# Side-chain preferences of a minibinder against a malectin-like domain

The target, a malectin-like domain-containing protein from rosids, has the sequence: MKEKTEQESQDINIAKGSSSYAGFLALDEVSLTSINASLVPYYRGTQRIKLLHENVGLQLFCPCLRVRFGANGKFLDQGGWPRLSFVVDASPSLFEILNACDNAAKTIFEDCGSSSEWKPILGRNYYYINNPTVRLHIPTVVNDNIALYAVEIHQKDSSGTVQKLVFSKFDAAELGNLTRGGIFVDAFFSLDTYGYQKNASIRLVVKKLVIHSD

The starting design, a 72-residue minibinder, has the sequence: EDEYFEYLEEEFFEEMADIYEFGQLEKIDRVFTAVERLKEEGDITEKQFEKLYSIAQSFKESGGKSIKEFFQ

A model of the two together, with the target as the first chain:
Amino acid sequence: MKEKTEQESQDINIAKGSSSYAGFLALDEVSLTSINASLVPYYRGTQRIKLLHENVGLQLFCPCLRVRFGANGKFLDQGGWPRLSFVVDASPSLFEILNACDNAAKTIFEDCGSSSEWKPILGRNYYYINNPTVRLHIPTVVNDNIALYAVEIHQKDSSGTVQKLVFSKFDAAELGNLTRGGIFVDAFFSLDTYGYQKNASIRLVVKKLVIHSD
Amino acid sequence: EDEYFEYLEEEFFEEMADIYEFGQLEKIDRVFTAVERLKEEGDITEKQFEKLYSIAQSFKESGGKSIKEFFQ
């Protein structure tokens, strides 16, 4: 498979140490028995659960995911920006990997003696076992008091040609249109742990999307 | 439709959790506005609206502490 080439920066690829899959595993490259979690230092003396594959931070590449519910932006994040997440169909392979991640993280979480409750990523969607789904989050980053959606977007046409979408920034409406229900995307995402109050869970954080054209 | 409501409900709780976590309780009015817009646009039923509105009101009245009850 050819990596992104039209808008590719050599410096970006060199910094990641490989081509289009730098640091991301395809689902068939994941060994379920190699999935572990560890407790790592975090800022202000706190700790965070990190998901690993063969002792390296786990990041996944999933091709051809169908969007079930597109990002809507009705609720806001802490900085007042539209909160963007969207829901995709999950393959059986993805489902198995995420289940292993939940079990590994839950084990560490419970061993810490926390009074908080672990909320499995798959438990919220178990109702639809025959059509399992997962939620992908499009993060914001703040730079000089300006929030930006931190996602790289490419578009693949019917011939297989991939072009990076270049904008000064993306807004919520444009990202919503690009992730609307019924389209297919290839997703590159990390698995972060996320907690608020007495709950903790895994969150899938998007780094890059390839939007398929009809 | 229950799956779509679960998607919306997750984002609703995430905004409220941020409001509590960062001491921004004055921003709860944004949540009420969002829930009203969802109803006006037909994204949620009257019963779903009443559920979310009641939760947000309990959150406001409790100073945010009620959020623990909604994640159990």
């Amino acid at each position: 498979m050819k990596e992104k080439t039209e808008q590719e920066s050599q410096d970006i690829n060199i910094a990641k140490g490989s081509s289009s899959y730098a640091g991301f595993l395809a689902l068939d490259e994941v060994s379920l028995t190699s999935i572990n979690a560890s407790l790592v230092p975090y800022y202000r003396g706190t700790q965070r659960i990190k998901l690993l594959h063969e002792n390296v931070g786990l990041q996944l590449f999933c091709p051809c995911l169908r969007v079930r519910f597109g990002a809507n932006g009705k609720f806001l994040d802490q900085g007042g920006w539209p909160r963007l997440s969207f829901v995709v169909d999950a393959s059986p392979s993805l489902f198995e990997i995420l289940n292993a991640c939940d079990n590994a993280a839950k084990t560490i979480f419970e061993d810490c003696g926390s009074s908080s409750e672990w909320k499995p990523i798959l438990g919220r969607n178990y109702y639809y076992i025959n059509n399992p789904t997962v939620r992908l989050h499009i993060p914001t980053v703040v730079n000089d008091n300006i929030a930006l959606y931190a996602v790289e977007i490419h578009q693949k046409d019917s011939s297989g040609t991939v072009q990076k979408l270049v904008f000064s920034k993306f807004d919520a409406a444009e990202l919503g249109n690009l992730t609307r229900g019924g389209i297919f995307v290839d997703a590159f995402f990390s698995l972060d742990t996320y907690g608020y109050q007495k709950n903790a869970s895994i969150r899938l954080v998007v780094k890059k999307l390839v939007i398929h054209s009809d | 439709e229950d799956e779509y409501f679960e998607y919306l409900e997750e984002e609703f709780f995430e905004e409220m959790a941020d409001i509590y976590e960062f001491g921004q309780l004055e921003k709860i009015d944004r949540v009420f506005t969002a829930v009203e817009r969802l109803k006006e646009e037909g994204d949620i039923t009257e019963k779903q609206f009443e559920k979310l509105y009641s939760i947000a009101q309990s959150f406001k009245e409790s100073g945010g502490k009620s959020i623990k009850e909604f994640f159990q």

The site spans strands and loops of the target. It offers basic side chains (Arg68, Lys74, Arg83, Arg124, Arg135, Arg203), hydrophobic and aromatic surfaces (Phe69, Phe75, Leu76, Val87, Tyr196), and polar groups at Asn72, Gln78 and Ser85. The binder lays helix 1 along this face, with helix 2 and its C-terminal loop alongside.

All structures and effects on binding described here are computed predictions, not measurements. Each step mutates the incumbent, the best design so far, and is compared with it.

## Helix 1 and the C-terminal loop

The first step, Tyr7→Gln + Ala17→Phe + Tyr20→Ser, is predicted to bind much more weakly. The binder's Tyr7 rests on target Phe69, Val87 and Arg135 and hydrogen-bonds to Asn72 and the backbone of Gly70 and Ser85. Glutamine keeps some packing but loses those bonds. Phe17 spreads from target Tyr196 onto Tyr194 and Gly195, Ser20 lets go of Gln197, and the pose shifts. Losing a ring that both packs and bonds is a plausible cause, though not an isolated one.

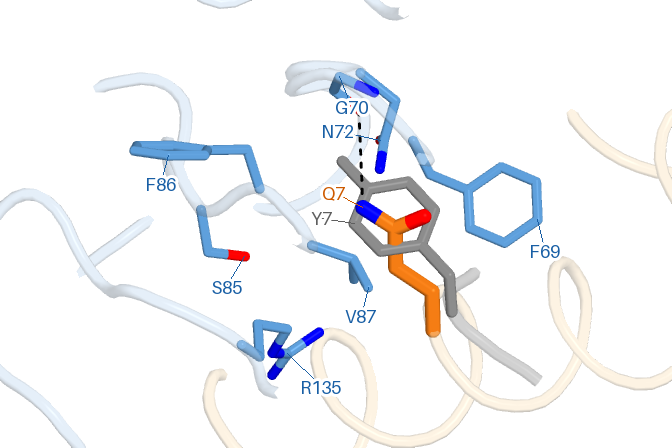
Tyr7→Gln among target Phe69, Asn72, Ser85 and Val87, with the old side chain gray, the new one orange and target residues blue. Dashes in these pictures mark polar contacts in a single prediction; the text follows the consensus of the predictions, so the two can differ.

With Tyr4→Phe + Leu8→Phe + Phe71→Tyr, predicted binding is far weaker. Phe4 still lies on target Phe69, Phe8 presses on Asn72, and Tyr71 trades a backbone hydrogen bond with Lys119 for one with Ser116. The binder moves, and its Tyr7 comes away from target Phe69. Even conservative changes can apparently disturb contacts elsewhere.

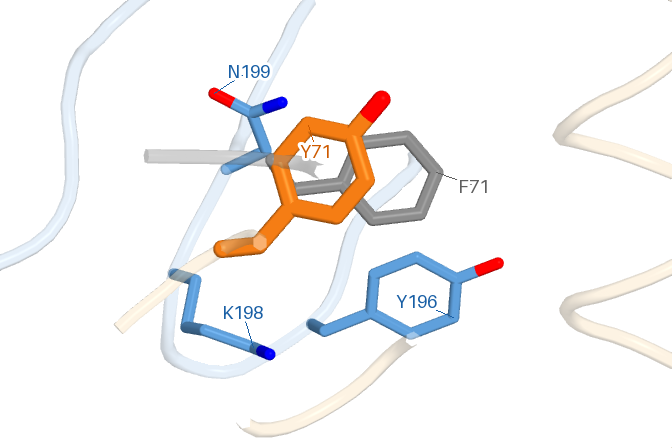
Phe71→Tyr near target Tyr196, Lys198 and Asn199, with the old binder superposed on the new pose.

Phe71→Leu alone leaves predicted binding essentially unchanged. Leucine stays against target Tyr196 but gives up Asn199 and the backbone bond with Lys119, which suggests that those contacts contribute little.

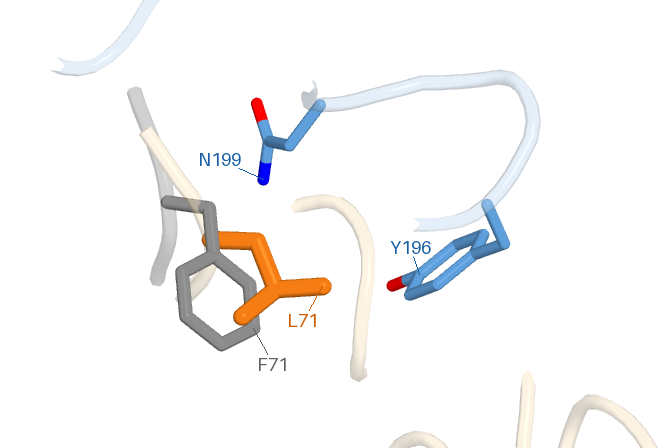
Phe71→Leu beside target Tyr196 and Asn199.

Glu21→Tyr likewise makes no appreciable difference to predicted binding. Both side chains only graze target Gln197, so the ring finds little to cover, although the binder's Asp18 gains a hydrogen bond to the backbone of target Gln78.

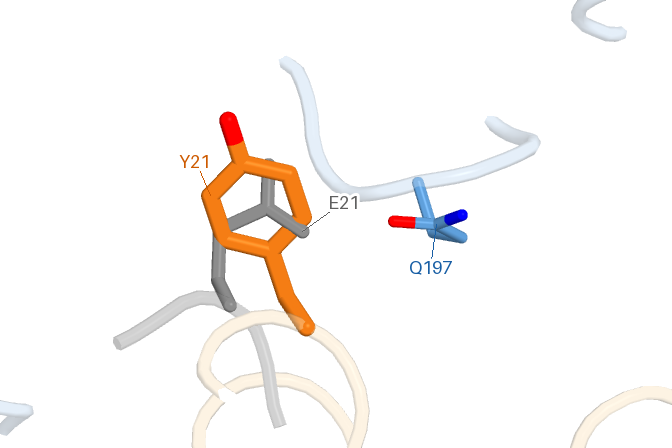
Glu21→Tyr beside target Gln197.

For Glu11→Pro + Tyr20→Phe + Asp43→Phe, predicted binding is much weaker, and the model cannot place the binder reliably. The original Glu11 hydrogen-bonds to target Asn72 and Ser85, lies against Phe75 and Arg83, and forms a salt bridge with Arg135. Tyr20 touches target Gln197, and Asp43 only brushes Lys74. Proline removes the carboxylate and tends to break helices, making it the likeliest culprit. The starting design remains the incumbent.

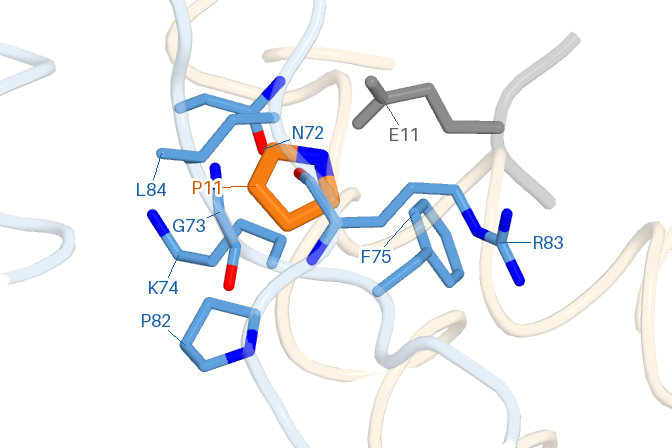
Glu11→Pro near target Asn72, Phe75 and Arg83, with the variant superposed on the earlier pose.

## The surface around target Arg83 and Phe75

Glu14→Asp is predicted to bind more tightly and becomes the incumbent. Glutamate in the middle of helix 1 forms salt bridges with target Arg83 and Arg203. Aspartate loses these in this model, but still packs against Arg83 and hydrogen-bonds to it through backbone, while the binder's Asp18 gains a bond to the backbone of target Gln78. The shorter acid may let the helix sit more comfortably, though the contacts do not clearly explain the gain.

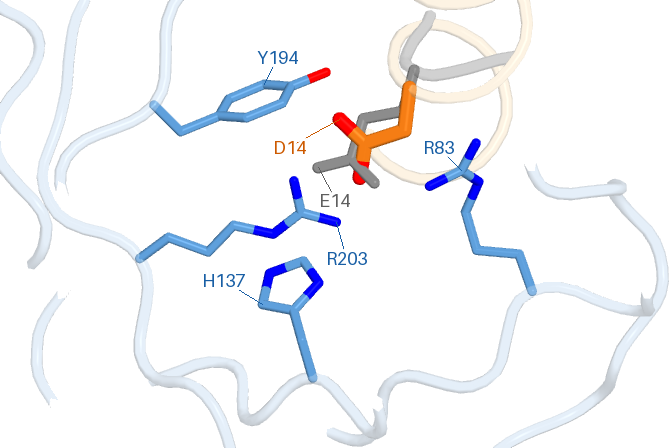
Glu14→Asp among target Arg83, His137, Tyr194 and Arg203.

Ala34→Met makes predicted binding far weaker. Alanine on helix 2 sits against target Phe75. Methionine reaches Lys74 as well, but the binder's neighboring Val35 loses its own contact with Phe75. The space probably suits a small side chain, with a larger one holding the helix away from the ring.

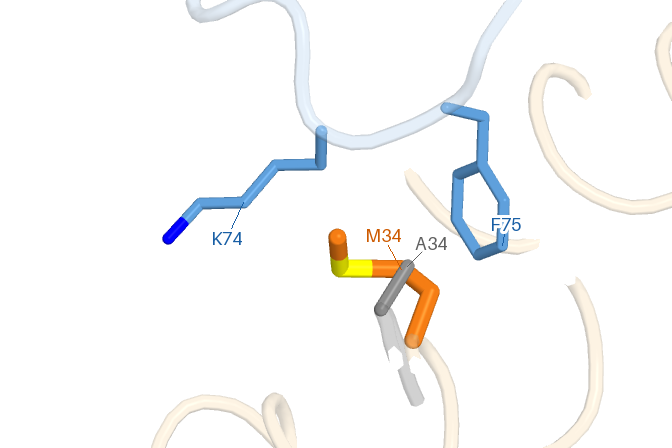
Ala34→Met against target Lys74 and Phe75.

The combination Glu15→Ser + Leu38→Tyr + Glu69→Ala is predicted to bind much more weakly. Ser15 retains the hydrogen bond to the backbone of target Leu76 but no longer packs against that residue. Ala69 forfeits bonds to target Tyr196 and Asn199. Tyr38 keeps leucine's contacts with target Lys74 and Phe75 and adds bonds to the backbone of Asn72 and Lys74, while the binder's Tyr7 loses its bond to Asn72. The new contacts do not seem to offset the losses.

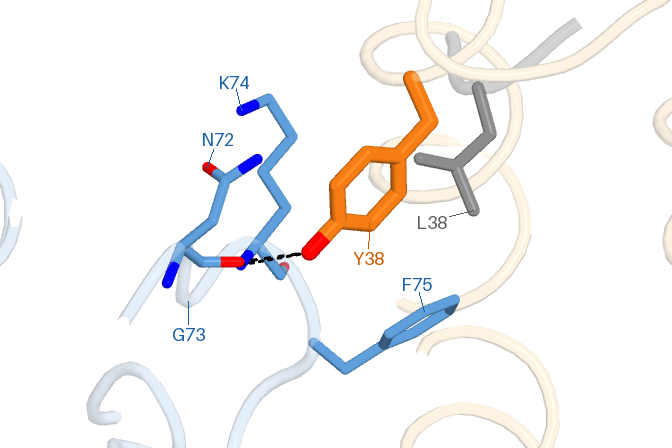
Leu38→Tyr beside target Asn72, Gly73, Lys74 and Phe75.

Predicted binding is stronger with Glu1→Phe + Arg37→Glu + Phe71→Leu, and all three mutations join Asp14 in the incumbent. Arg37 on helix 2 lies close to the like charge of target Lys74; glutamate removes that proximity without forming a lasting contact. Phe1 skims target Tyr128, where glutamate had no stable partner, and position 71 now has no persistent contact with either side chain. The binder's Glu6 also settles against target Arg124. Relief of repulsion is a reasonable explanation, but no single mutation can be credited.

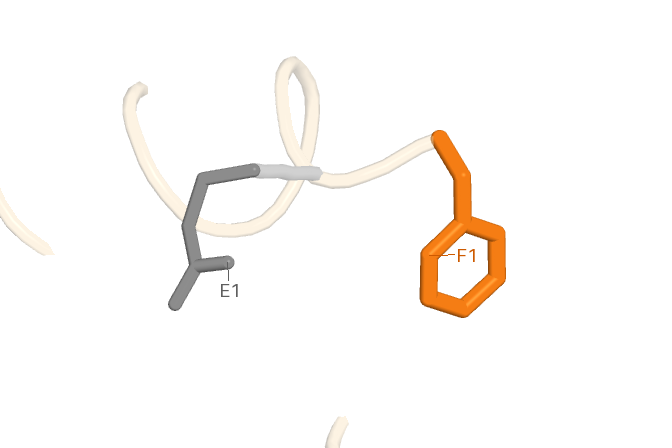
Glu1→Phe, with the old binder superposed on the new pose and no target residue close enough to be drawn.

## The polar contacts along helix 1

Phe1→Glu + Asp18→Glu + Glu21→Gln is predicted to bind more weakly. Glu18 reproduces aspartate's contacts with target Gln78 and its salt bridge with Arg83. Glu1 loses the light touch on target Tyr128, and Gln21 loosens the packing on Tyr196. The binder's Glu6 leaves target Arg124, and Tyr7 rearranges around Asn72 and Ser85. These small changes do not point to one cause.

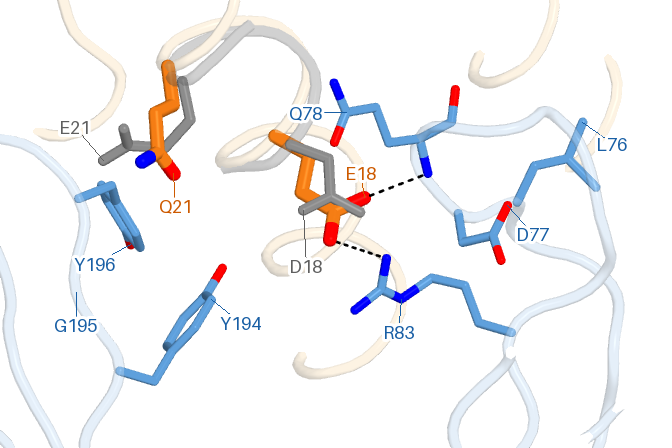
Asp18→Glu and Glu21→Gln near target Gln78, Arg83 and Tyr196.

With Tyr7→Ser + Glu21→Tyr + Leu38→Asp, predicted binding is much weaker and the pose shifts. Ser7 keeps none of tyrosine's contacts, and Tyr21 moves from target Tyr196 to Lys119. Asp38 gains a salt bridge with target Lys74 but abandons Phe75. Tyr21 was tolerated alone in the starting design, so suspicion falls on the hydrophobic packing lost at positions 7 and 38.

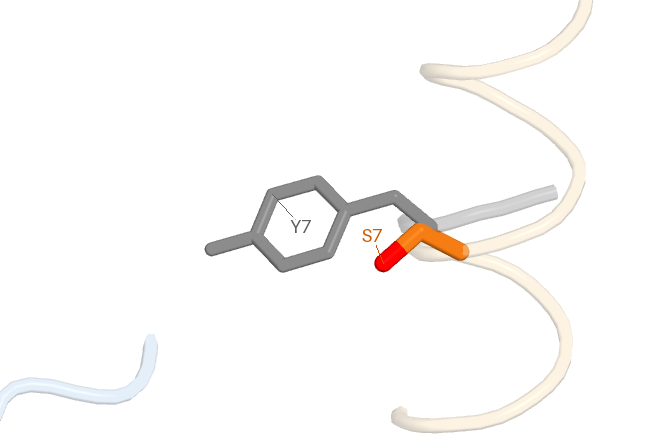
Tyr7→Ser, with the old binder superposed on the new pose and no target residue near enough to show.

The single mutation Glu15→Val is predicted to bind far more weakly. Valine touches target Phe75 and Arg83, but neither packs on Leu76 nor bonds to its backbone, and the binder's Tyr7 loses contacts with target Gly70 and Ser85. Serine here also lost the Leu76 packing, so glutamate's length probably matters. Valine's low helix propensity may add to the cost.

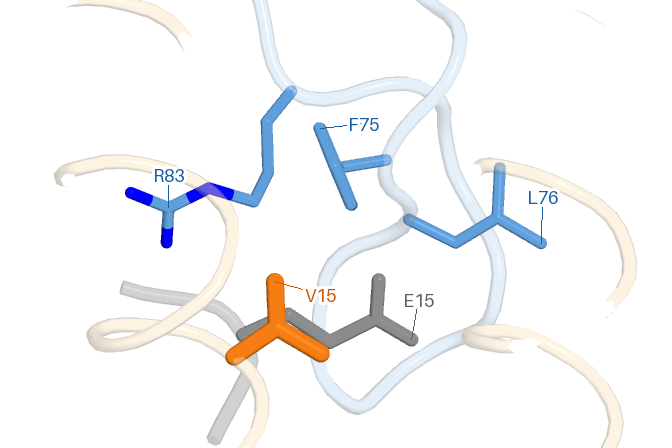
Glu15→Val beside target Phe75, Leu76 and Arg83.

For Asp2→Glu + Asp18→Lys + Arg30→Lys, predicted binding is much weaker. Lys18 packs on target Gln78 and Tyr196, but replaces the salt bridge to Arg83 with a nearby positive charge. Lys30 largely withdraws from target Leu76, and Glu2 only grazes Tyr128. The binder's Tyr7 exchanges its bonds to target Gly70 and Asn72 for Arg124 and Thr133. Charge reversal is the most evident liability, though it is not tested alone.

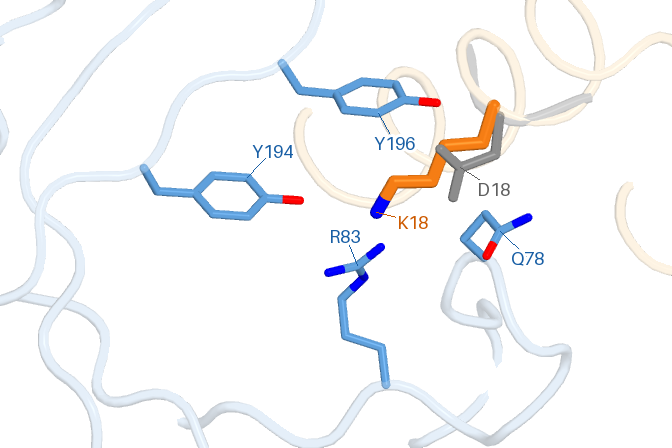
Asp18→Lys near target Gln78, Arg83 and Tyr196, with the old binder superposed on the new pose.

Phe13→Leu + Asp18→Arg + Glu41→Asp gives weaker predicted binding. Arg18 hydrogen-bonds to target Gln78, but loses the Arg83 salt bridge and approaches the positive Arg203. Leu13 gives up a faint contact with target Tyr196, while Asp41 preserves the salt bridge to Lys74. The binder's Tyr7 again sheds hydrogen bonds. As with lysine, a base at position 18 appears ill-suited to the target's arginines.

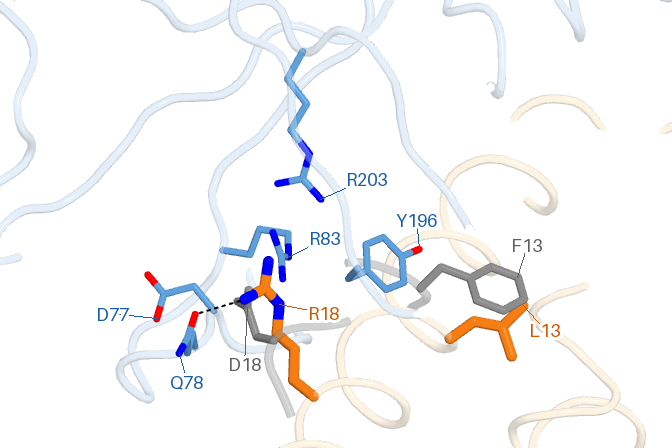
Asp18→Arg and Phe13→Leu near target Gln78, Arg83, Tyr196 and Arg203.

## The N-terminal half of helix 1

Predicted binding is about the same with Glu3→Asp, and the incumbent stands. Either acid pairs with target Arg68 and lies on Phe69, while the adjoining contact moves from Tyr128 to Tyr127. This end of the helix seems to accept both lengths.

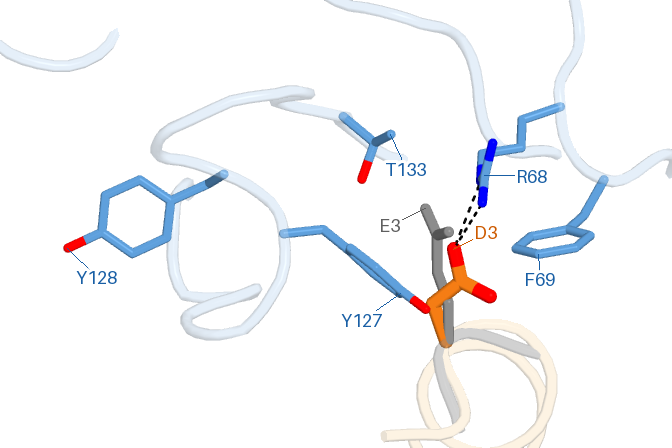
Glu3→Asp among target Arg68, Phe69, Tyr127 and Tyr128.

Glu6→Pro is predicted to bind much more weakly. Glutamate rests on target Arg124, whereas proline only brushes Arg135. The pose shifts, and the binder's Tyr7 loses its hydrogen bonds to target Gly70, Asn72 and Ser85, turning to Thr133 instead. Proline lacks the backbone NH that a helix needs and probably distorts the turn that presents the tyrosine.

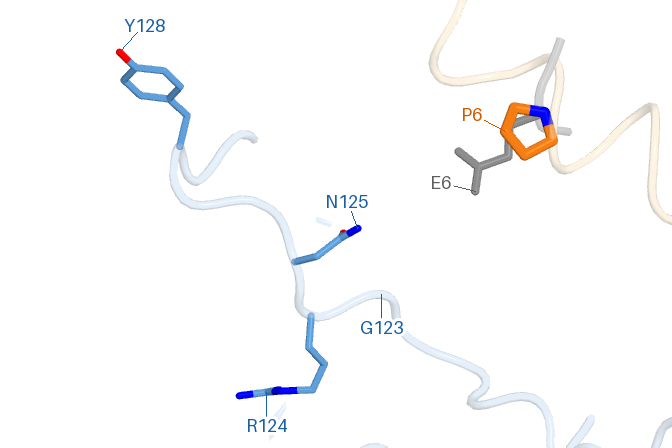
Glu6→Pro near target Arg124, Asn125 and Tyr128.

With Glu11→Leu + Ala17→Leu + Ala34→Leu, predicted binding is far weaker and no reliable placement emerges. Leucine cannot supply Glu11's hydrogen bonds to target Asn72 and Ser85. It also adds bulk where Ala17 meets target Tyr196 and Ala34 meets Phe75. Lost bonds and crowding may both contribute, in keeping with the earlier changes at positions 11 and 34.

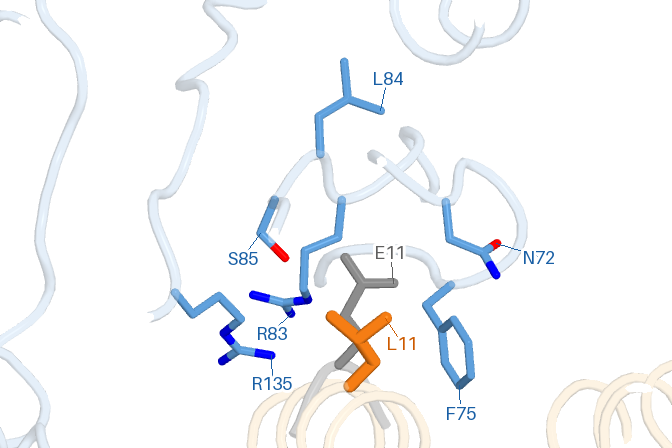
Glu11→Leu among target Asn72, Phe75, Arg83, Ser85 and Arg135.

## The interface as a whole

The best design carries Glu1→Phe + Glu14→Asp + Arg37→Glu + Phe71→Leu. It is predicted to bind more tightly than the starting design, through a confidently modelled interface in which its Asp14 now forms salt bridges with target Arg135 and Arg203.

Its sequence is: FDEYFEYLEEEFFDEMADIYEFGQLEKIDRVFTAVEELKEEGDITEKQFEKLYSIAQSFKESGGKSIKEFLQ

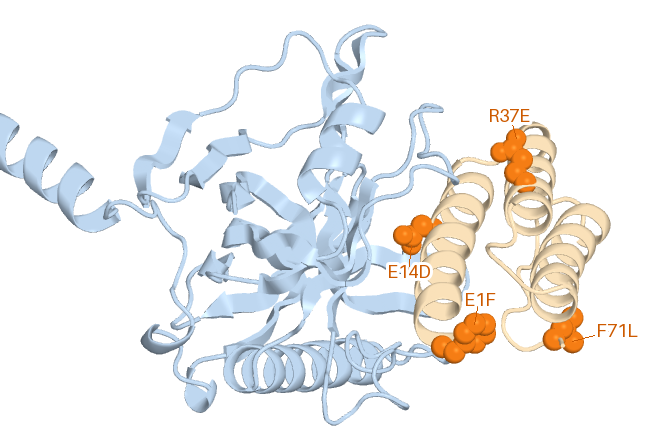
The final complex, with the target pale blue, the binder pale orange and side chains that differ from the start as orange spheres.

The predictions favor an unbroken, acidic helix 1 centered on binder positions 7, 11 and 15. Tyr7 covers target Phe69 and Val87 while bonding to Gly70, Asn72 and Ser85; Glu11 bonds to Asn72 and Ser85; and Glu15 reaches Leu76. The evidence for positions 7 and 11 comes only from combined mutations. Facing the target's arginines, the favored binder has either acid at position 3, glutamate at 10, and aspartate at 14 and probably 18.

On helix 2, the predictions favor a small Ala34 beside hydrophobic Val35 and Leu38 against target Phe75, with acids at 37 and 41 near Lys74. Binder positions 21 and 71 appear more permissive. The changes to avoid are proline within helix 1, bulk at 34, short side chains at 15, removal of the ring at 7 or the carboxylate at 11, and positive charge beside the target's basic residues.